# Nanobody substitutions against Bacillota Hfq

A phenylalanine on a β-strand marks this site on Hfq, an RNA-binding protein from Bacillota. Around it lie a helix ending in two arginines and an aspartate, a further strand arginine, and a polar turn. The binder is a 113-residue nanobody, numbered sequentially rather than by an antibody scheme. All structures and outcomes here are computed, and none comes from an experiment.

Target sequence: MVKNLNLQDLFLNQIRRDGTPVTIFLLNGFQIKGFVRGFDNFTVVMDSDNKQQLIYKHAISTIIPLRAVNLNPEQDVE

Starting nanobody: QVQLQESGGGLVQPGGSLRLSCAASGTLISEGRRGWYRQAPGKERELVASIVTSSNIDYAESVEGRFTISRDNVKNTLYLQMNSLKPEDTAMYYCRDRPSNSWGQGTQVTVSS

Backbone model:
């Protein structure tokens, strides 16, 4: 059933699943450090500093994981 | 290279308690999802508990309220406190580092009257 891979979903789901620490940069210049608890089409829920925060995706500039996310392409590109 | 070493298993009577430990090297226990899994004879390995932060912990329904996952970041060690043990908790218990998909050797827990 997977026809169109959503890179955003792959990226977020792997950092959530693996518990990878991330830094999220907001458009207003603020940084949020923590762990992705979950996400949907519009929001990301973060665990940071003993708090949960719901962040709207449209406010996010960049997500920087502590470790590279394995987006190992299943594509055969020859 | 990630290495995980479980300890603390043994034989215990129903209603008893055990504390499992998982010493980790090659990874910081605070920087990834860690879990305890178990496998009873003839069954598939199942998740028992996982932790990312003290506020991000998941338990299997069968152990919730009886088992507690925790960690000591200074000792780089993961723990599973098992209380009110039942015969159905009998299994080989494994520690897992999710980011590297590494497993320990396992420690046997046997609950028998």
């Amino acid at each position: 059933m997977v026809k169109n891979l959503n890179l955003q979903d792959l990226f977020l789901n792997q950092i959530r699943r693996d518990g990878t620490p991330v830094t999220i940069f907001l458009l207003n210049g603020f940084q949020i450090k923590g762990f992705v608890r979950g996400f949907d089409n519009f929001t990301v829920v973060m665990d940071s500093d003993n708090k949960q925060q719901l962040i709207y995706k449209h406010a996010i500039s960049t997500i920087i994981p502590l470790r590279a996310v394995n987006l190992n392409p299943e594509q055969d590109v020859e | 290279q990630v290495q995980l070493q479980e300890s603390g298993g043994g034989l215990v009577q129903p209603g008893g308690s055990l504390r499992l430990s998982c010493a980790a090297s090659g990874t910081l226990i605070s920087e990834g999802r860690r879990g305890w899994y178990r496998q009873a004879p003839g069954k598939e390995r199942e998740l028992v508990a996982s932790i990312v932060t003290s506020s991000n912990i998941d338990y299997a329904e069968s152990v919730e309220g009886r088992f507690t996952i925790s960690r000591d970041n200074v000792k780089n060690t993961l723990y599973l406190q098992m209380n009110s043990l039942k015969p159905e908790d009998t299994a080989m218990y494994y520690c897992r580092d999710r980011p590297s998909n590494s497993w320990g050797q396992g420690t046997q827990v046997t609950v028998s009257s």

At the start, the binder's CDR1 reaches target Pro21, Leu66 and Arg67 through Glu31, and the helix end through Arg33. CDR2 covers target Phe35, Arg37 and Asp47, while CDR3 rests against target Arg17, Asp18 and Arg67. Every substitution is in the binder, and each variant is built on and compared with the incumbent, the best design so far.

Variant 1. Predicted effect on affinity of Arg33→Tyr, Thr53→Leu, Ser54→Asn and Asn56→Arg: strongly detrimental. The variant cannot be placed reliably on Hfq. In the incumbent, Arg33 hydrogen-bonds to the backbone of target Arg16 and Arg17, Thr53 lies against target Phe35, and Ser54 only grazes the target. Tyrosine probably cannot reproduce arginine's bonds, though no substitution can be singled out.

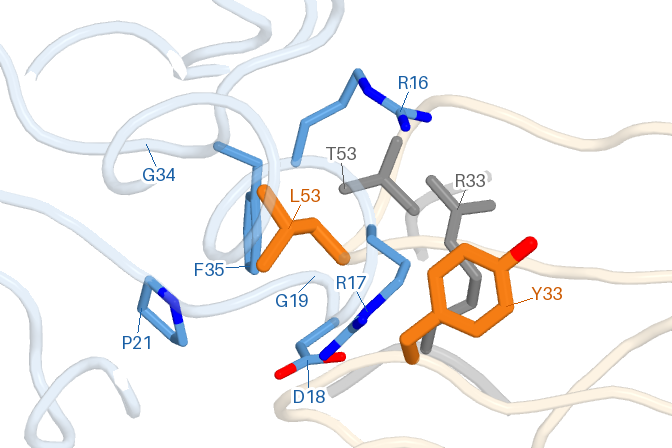
Arg33→Tyr and Thr53→Leu overlaid on the incumbent's pose near target Arg16, Arg17 and Phe35, with old side chains gray, new ones orange and target residues blue. In every panel, a dashed line is a polar contact in that particular model; some don't hold up in repeat predictions, and the text doesn't count them.

Variant 2. Where Gly32→Asp and Asn56→Arg are made, predicted affinity falls steeply, and no dependable pose emerges. The incumbent's Asn56 hydrogen-bonds to target Asp47 while touching target Arg37, so an arginine here could be repelled. Likewise, Asp32 would bring a negative charge near target Asp18.

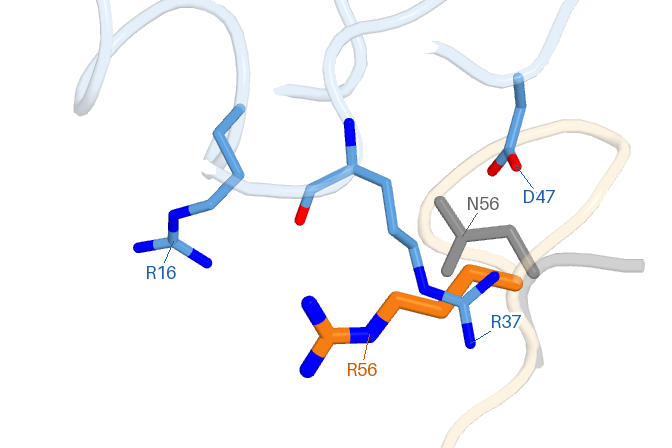
Asn56→Arg overlaid on the incumbent's pose, with target Arg16, Arg37 and Asp47.

Variant 3. Predicted affinity for the Glu31→Pro, Ser55→Tyr variant goes up. Pro31 keeps the backbone hydrogen bond to target Arg67 and the contact with Pro21, trading Leu66 for Phe35. Ser55 had only a backbone bond to target Arg37, whereas Tyr55 spreads over target Asn50, Lys51 and Gln52, hydrogen-bonding at either end. Binder Ile57 now supplies a backbone bond to Arg37. The ring's wider coverage plausibly helps, though the substitutions are not separated. Both carry forward in the new incumbent.

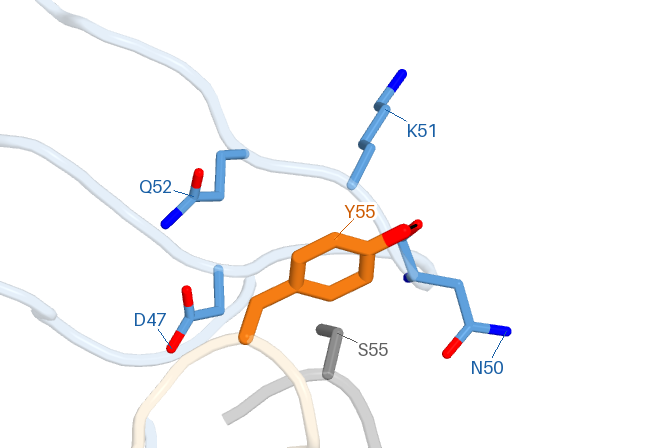
Ser55→Tyr with target Asp47, Asn50, Lys51 and Gln52.

Variant 4. Within the binder, the Arg33→Gln and Ile57→Leu changes greatly decrease predicted affinity, leaving the binding mode unresolved. Glutamine is shorter than arginine and neutral, so it may serve the backbone carbonyls at the target's helix end poorly. Ile57 bonds through its backbone, which leucine could in principle also do.

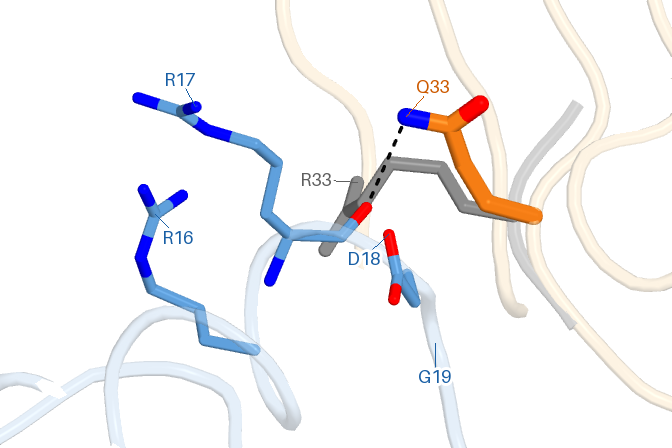
Arg33→Gln with target Arg16, Arg17, Asp18 and Gly19.

Variant 5. Expected effect on affinity of Arg33→Lys and Tyr55→Phe: strongly detrimental. Both are conservative, yet no trustworthy complex results. Lysine keeps the charge but lacks the flat guanidinium group that can bridge neighbouring carbonyls. Phenylalanine keeps the ring but lacks a hydroxyl to offer the backbone of target Asn50. Either loss could matter.

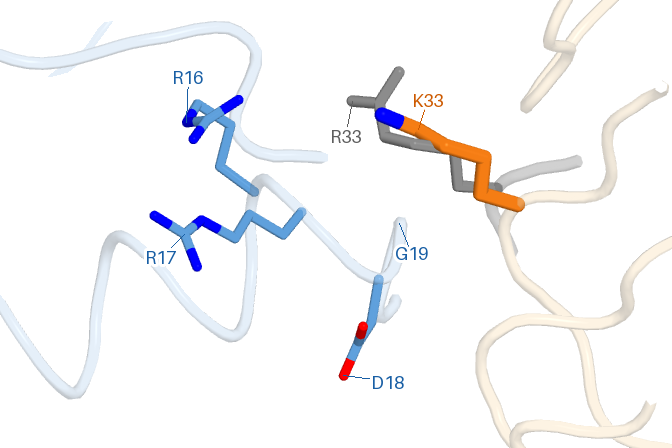
Arg33→Lys with target Arg16, Arg17, Asp18 and Gly19.

Variant 6. Where Arg33→Gln, Thr53→Val, Asn56→Leu and Arg96→Gln are made, modelled affinity drops sharply, with no settled pose. In the incumbent, Thr53 and Asn56 both hydrogen-bond to target Asp47. Valine and leucine are similar to them in size but cannot satisfy a carboxylate, which may compound the loss of Arg33. Arg96, in CDR3, only brushes target Glu78.

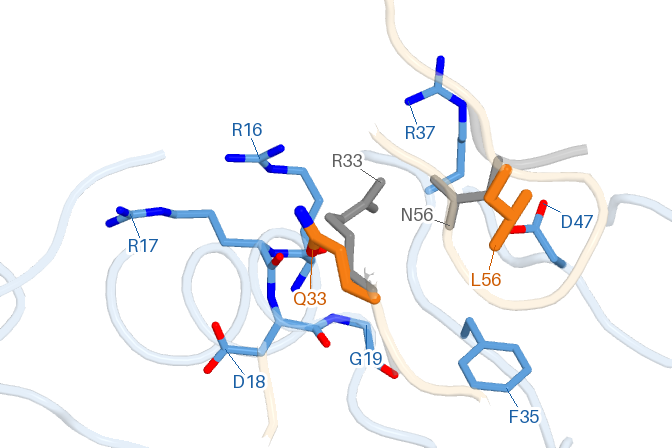
Asn56→Leu and Arg33→Gln overlaid on the incumbent's pose, with target Arg16, Arg17, Arg37 and Asp47.

Variant 7. Predicted affinity for the Arg33→Tyr, Tyr55→His, Asn56→Trp, Arg96→Ser variant goes far down, and its placement is uncertain. Tryptophan may be too bulky for Asn56's place beside target Arg37 and Asp47, and histidine has less reach than tyrosine along the turn. Arg33 is again replaced, confounding both readings.

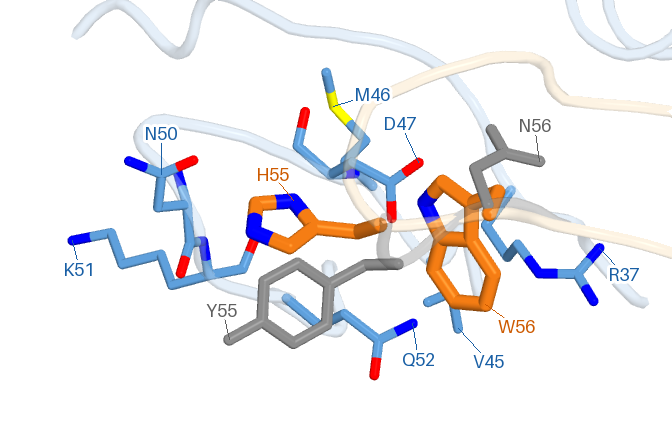
Asn56→Trp and Tyr55→His overlaid on the incumbent's pose, with target Arg37, Asp47, Asn50 and Gln52.

Variant 8. The Tyr55→Glu and Arg98→Asp changes greatly decrease the binder's expected affinity, and no credible pose is found. The incumbent's Arg98 forms a salt bridge with target Asp18 and hydrogen-bonds to the backbone of target Arg17 and Glu78. Aspartate could turn that attraction into repulsion, while Glu55 gives up the ring covering the turn.

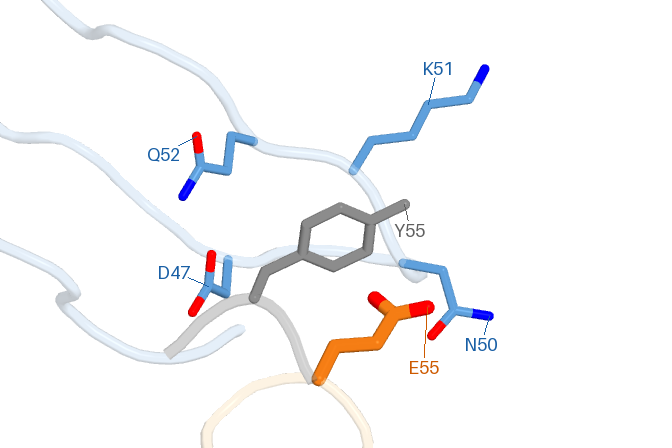
Tyr55→Glu with target Asp47, Asn50, Lys51 and Gln52.

Variant 9. Computed effect on affinity of Thr53→Ile, Tyr55→Val, Asp58→Gln and Arg98→Met: strongly detrimental. The variant has no well-defined position on Hfq. Neutral side chains cannot keep the salt bridges from Asp58 to target Arg37 or from Arg98 to target Asp18. The hydroxyls at binder positions 53 and 55 also go, so the cause may be cumulative.

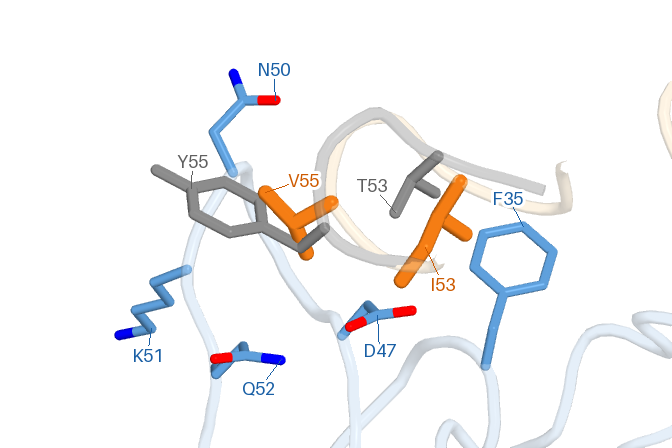
Tyr55→Val and Thr53→Ile overlaid on the incumbent's pose, with target Phe35, Asp47 and Asn50.

Variant 10. Where Thr53→Ala, Tyr55→Phe, Ile57→Ser and Asp58→Ile are made, predicted affinity plunges and the pose becomes unreliable. Arg33 and Arg98 are intact, but CDR2 loses groups that bond to target Asp47, Asn50 and Arg37. This suggests that the two arginines cannot hold the complex without that loop's support.

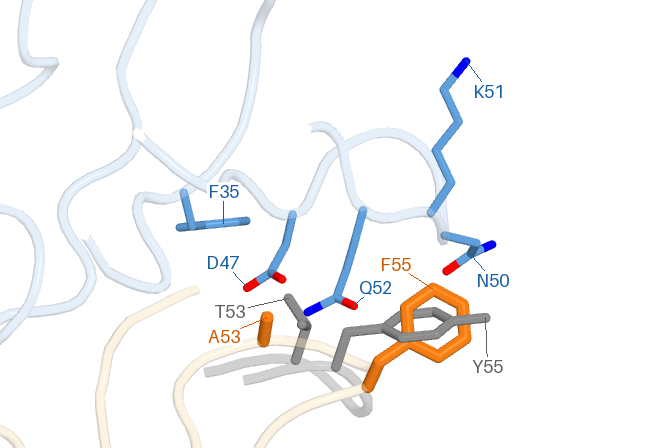
Tyr55→Phe and Thr53→Ala overlaid on the incumbent's pose, with target Phe35, Asp47 and Asn50.

Variant 11. Predicted affinity for the Gly32→Ser, Arg98→Lys variant goes down. Like glycine, Ser32 only skims target Asp18, Gly19 and Arg67. Lys98 still touches target Asp18 but loses arginine's salt bridge and backbone bonds, and binder Pro99 leaves target Arg67. New hydrogen bonds from binder Ser30 to Arg67 and from Asn56 to target Arg37 evidently do not compensate. The contacts point to lysine as the likelier cause.

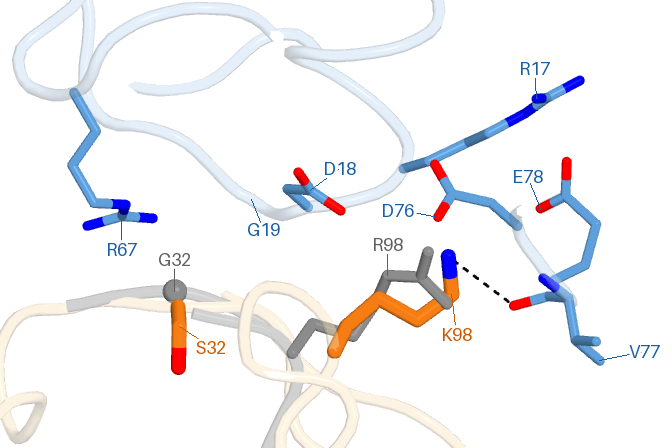
Arg98→Lys and Gly32→Ser with target Arg17, Asp18, Arg67 and Glu78.

Variant 12. Within the binder, Pro31→Asp, Gly32→Ser, Tyr55→Gly and Asp58→Glu greatly decrease modelled affinity, and no convincing complex forms. Aspartate seems a poor match for target Pro21 and Phe35, the nonpolar surface under Pro31. Glycine removes the whole Tyr55 side chain, while Glu58 keeps the charge facing target Arg37 but lengthens its reach.

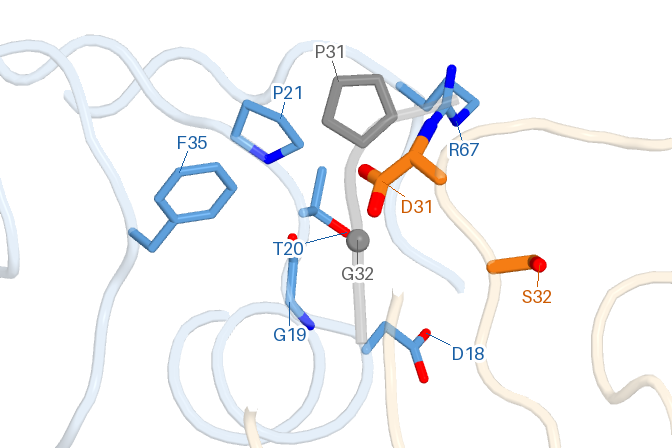
Pro31→Asp and Gly32→Ser with target Asp18, Pro21, Phe35 and Arg67.

Variant 13. Predicted effect on affinity of Pro31→Glu, Gly32→Ser, Arg34→Trp and Arg98→Phe: strongly detrimental. Glu31 resumes its starting contacts, Ser32 stays marginal, and binder position 34 makes no lasting contact either way. Phe98 scarcely meets target Arg17 and Asp18, and CDR2 loses hydrogen bonds to target Asp47 and Gln52. Losing Arg98's polar contacts is a plausible cause, though Trp34 might act indirectly.

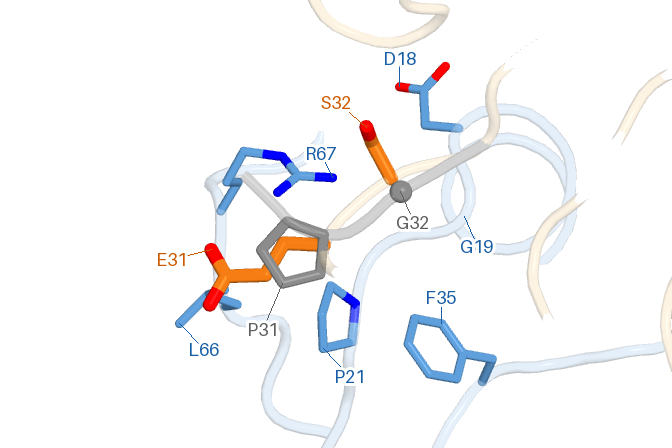
Pro31→Glu and Gly32→Ser with target Pro21, Phe35, Leu66 and Arg67.

Variant 14. Where Tyr55→Leu and Arg96→Pro are made, expected affinity falls a long way, with no secure placement. Leucine lacks tyrosine's flat face and hydroxyl for the target's turn. Arg96 has little target contact to lose, but proline could distort the base of CDR3.

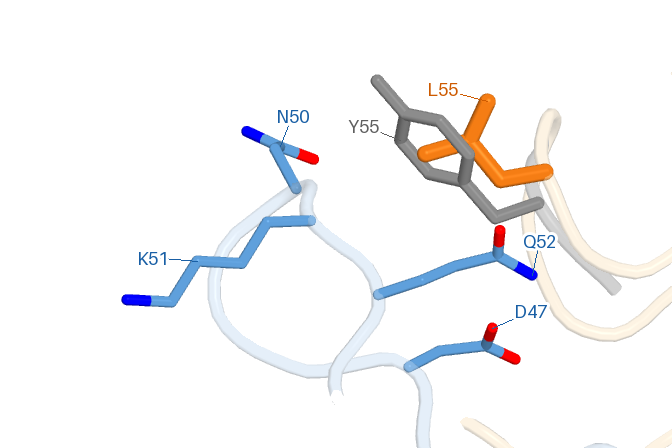
Tyr55→Leu overlaid on the incumbent's pose, with target Asn50, Lys51 and Gln52.

Variant 15. Predicted affinity for the Gly32→Leu, Tyr55→Trp, Asn56→Tyr, Arg98→Lys variant goes down sharply, and the pose is indeterminate. Larger side chains may crowd target Asp18 from position 32, and target Arg37, Asp47 and the turn from CDR2. Lys98 was already part of a weaker prediction in variant 11.

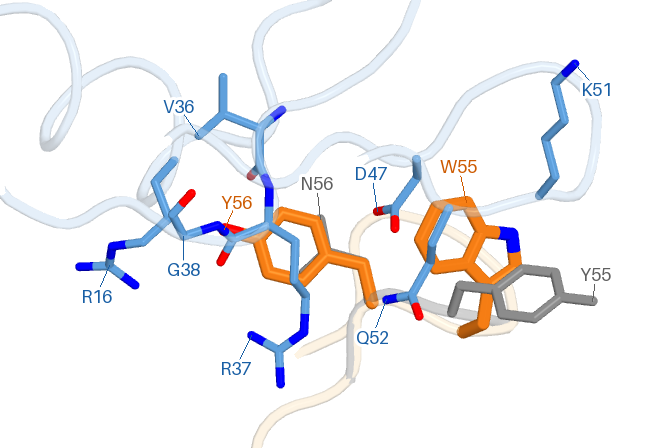
Tyr55→Trp and Asn56→Tyr overlaid on the incumbent's pose, with target Arg37, Asp47, Lys51 and Gln52.

Variant 16. The Pro31→Glu, Arg34→Met, Tyr55→Ser and Arg98→Tyr changes decrease the binder's computed affinity. Glu31 meets target Leu66 and Arg67, and Met34 has no stable contact. Ser55 leaves the turn for its old backbone bond to target Arg37, Tyr98 only grazes target Arg17 and Asp18, and Thr53 loses its bond to target Asp47. The contacts do not explain why this fares less badly than variant 13.

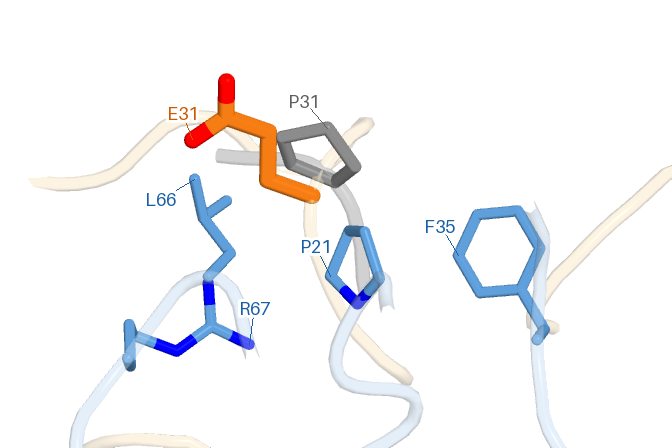
Pro31→Glu with target Pro21, Phe35, Leu66 and Arg67.

Variant 17. Modelled effect on affinity of Gly32→Asn and Arg98→Asn: strongly detrimental. No reliable arrangement is found. Asn98 is uncharged and probably too short to replace arginine at target Arg17 and Asp18, while Asn32 adds bulk near Asp18 and Gly19.

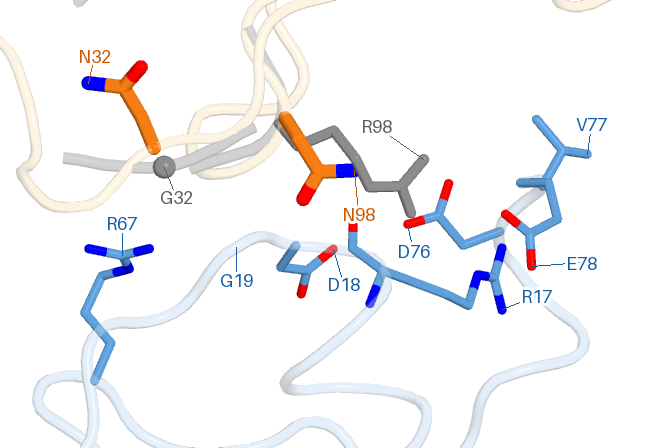
Arg98→Asn and Gly32→Asn overlaid on the incumbent's pose, with target Arg17, Asp18, Gly19 and Glu78.

Variant 18. Where Pro31→Glu, Gly32→Ser, Thr53→Ser and Ser54→Phe are made, predicted affinity climbs. Ser53 keeps threonine's contacts with target Phe35 and Asp47, adds Ser48 and Asp49, and hydrogen-bonds to the Ser48 backbone. Position 54 had no lasting contact, but Phe54 lies against target Asp49 and bonds to it through its own backbone. Tyr55 also reaches Asp49 and Asn56 bonds to target Arg37, although Tyr55, Ile57 and Arg98 each lose hydrogen bonding. Glu31 returns to target Leu66 and Ser32 remains peripheral. That pair also appears in variant 13, so the closer fit of CDR2 is the likelier source of the gain. All four substitutions carry forward.

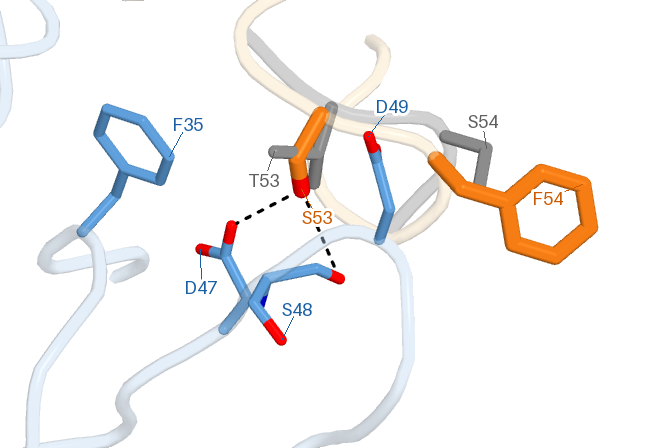
Thr53→Ser and Ser54→Phe with target Phe35, Asp47, Ser48 and Asp49.

Variant 18 is the best design overall. Its predicted affinity is far above that of the start, with moderate confidence in the modelled interface. Its net substitutions are Gly32→Ser, Thr53→Ser, Ser54→Phe and Ser55→Tyr.

Final nanobody: QVQLQESGGGLVQPGGSLRLSCAASGTLISESRRGWYRQAPGKERELVASIVSFYNIDYAESVEGRFTISRDNVKNTLYLQMNSLKPEDTAMYYCRDRPSNSWGQGTQVTVSS

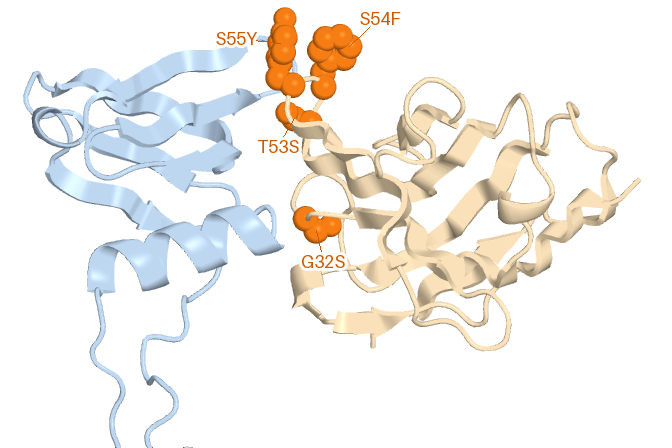
The final complex, with Hfq pale blue, the binder pale orange and side chains that differ from the start as orange spheres.

## What the target wants

The predictions favor arginine at binder positions 33 and 98, facing the helix end at target Arg16 to Asp18. Every variant replacing either fares worse, even with lysine, although each also carries other substitutions.

In CDR2, they favor Val52 against target Phe35, a small hydroxyl side chain at 53 for target Asp47, and Phe54 and Tyr55 over the turn from Asp49 to Gln52. Asn56 suits the oppositely charged target pair Arg37 and Asp47. Salt bridges from Asp58 to Arg37, and from framework Arg71 to Asp49, complete this side of the interface.

Binder position 31 accepts glutamate or proline, both keeping the backbone bond to target Arg67, and position 32 accepts glycine or serine. The predictions argue against larger residues at 32 or 56, against replacing Tyr55, and against exchanging the polar groups at 53, 56 and 58 for hydrocarbon.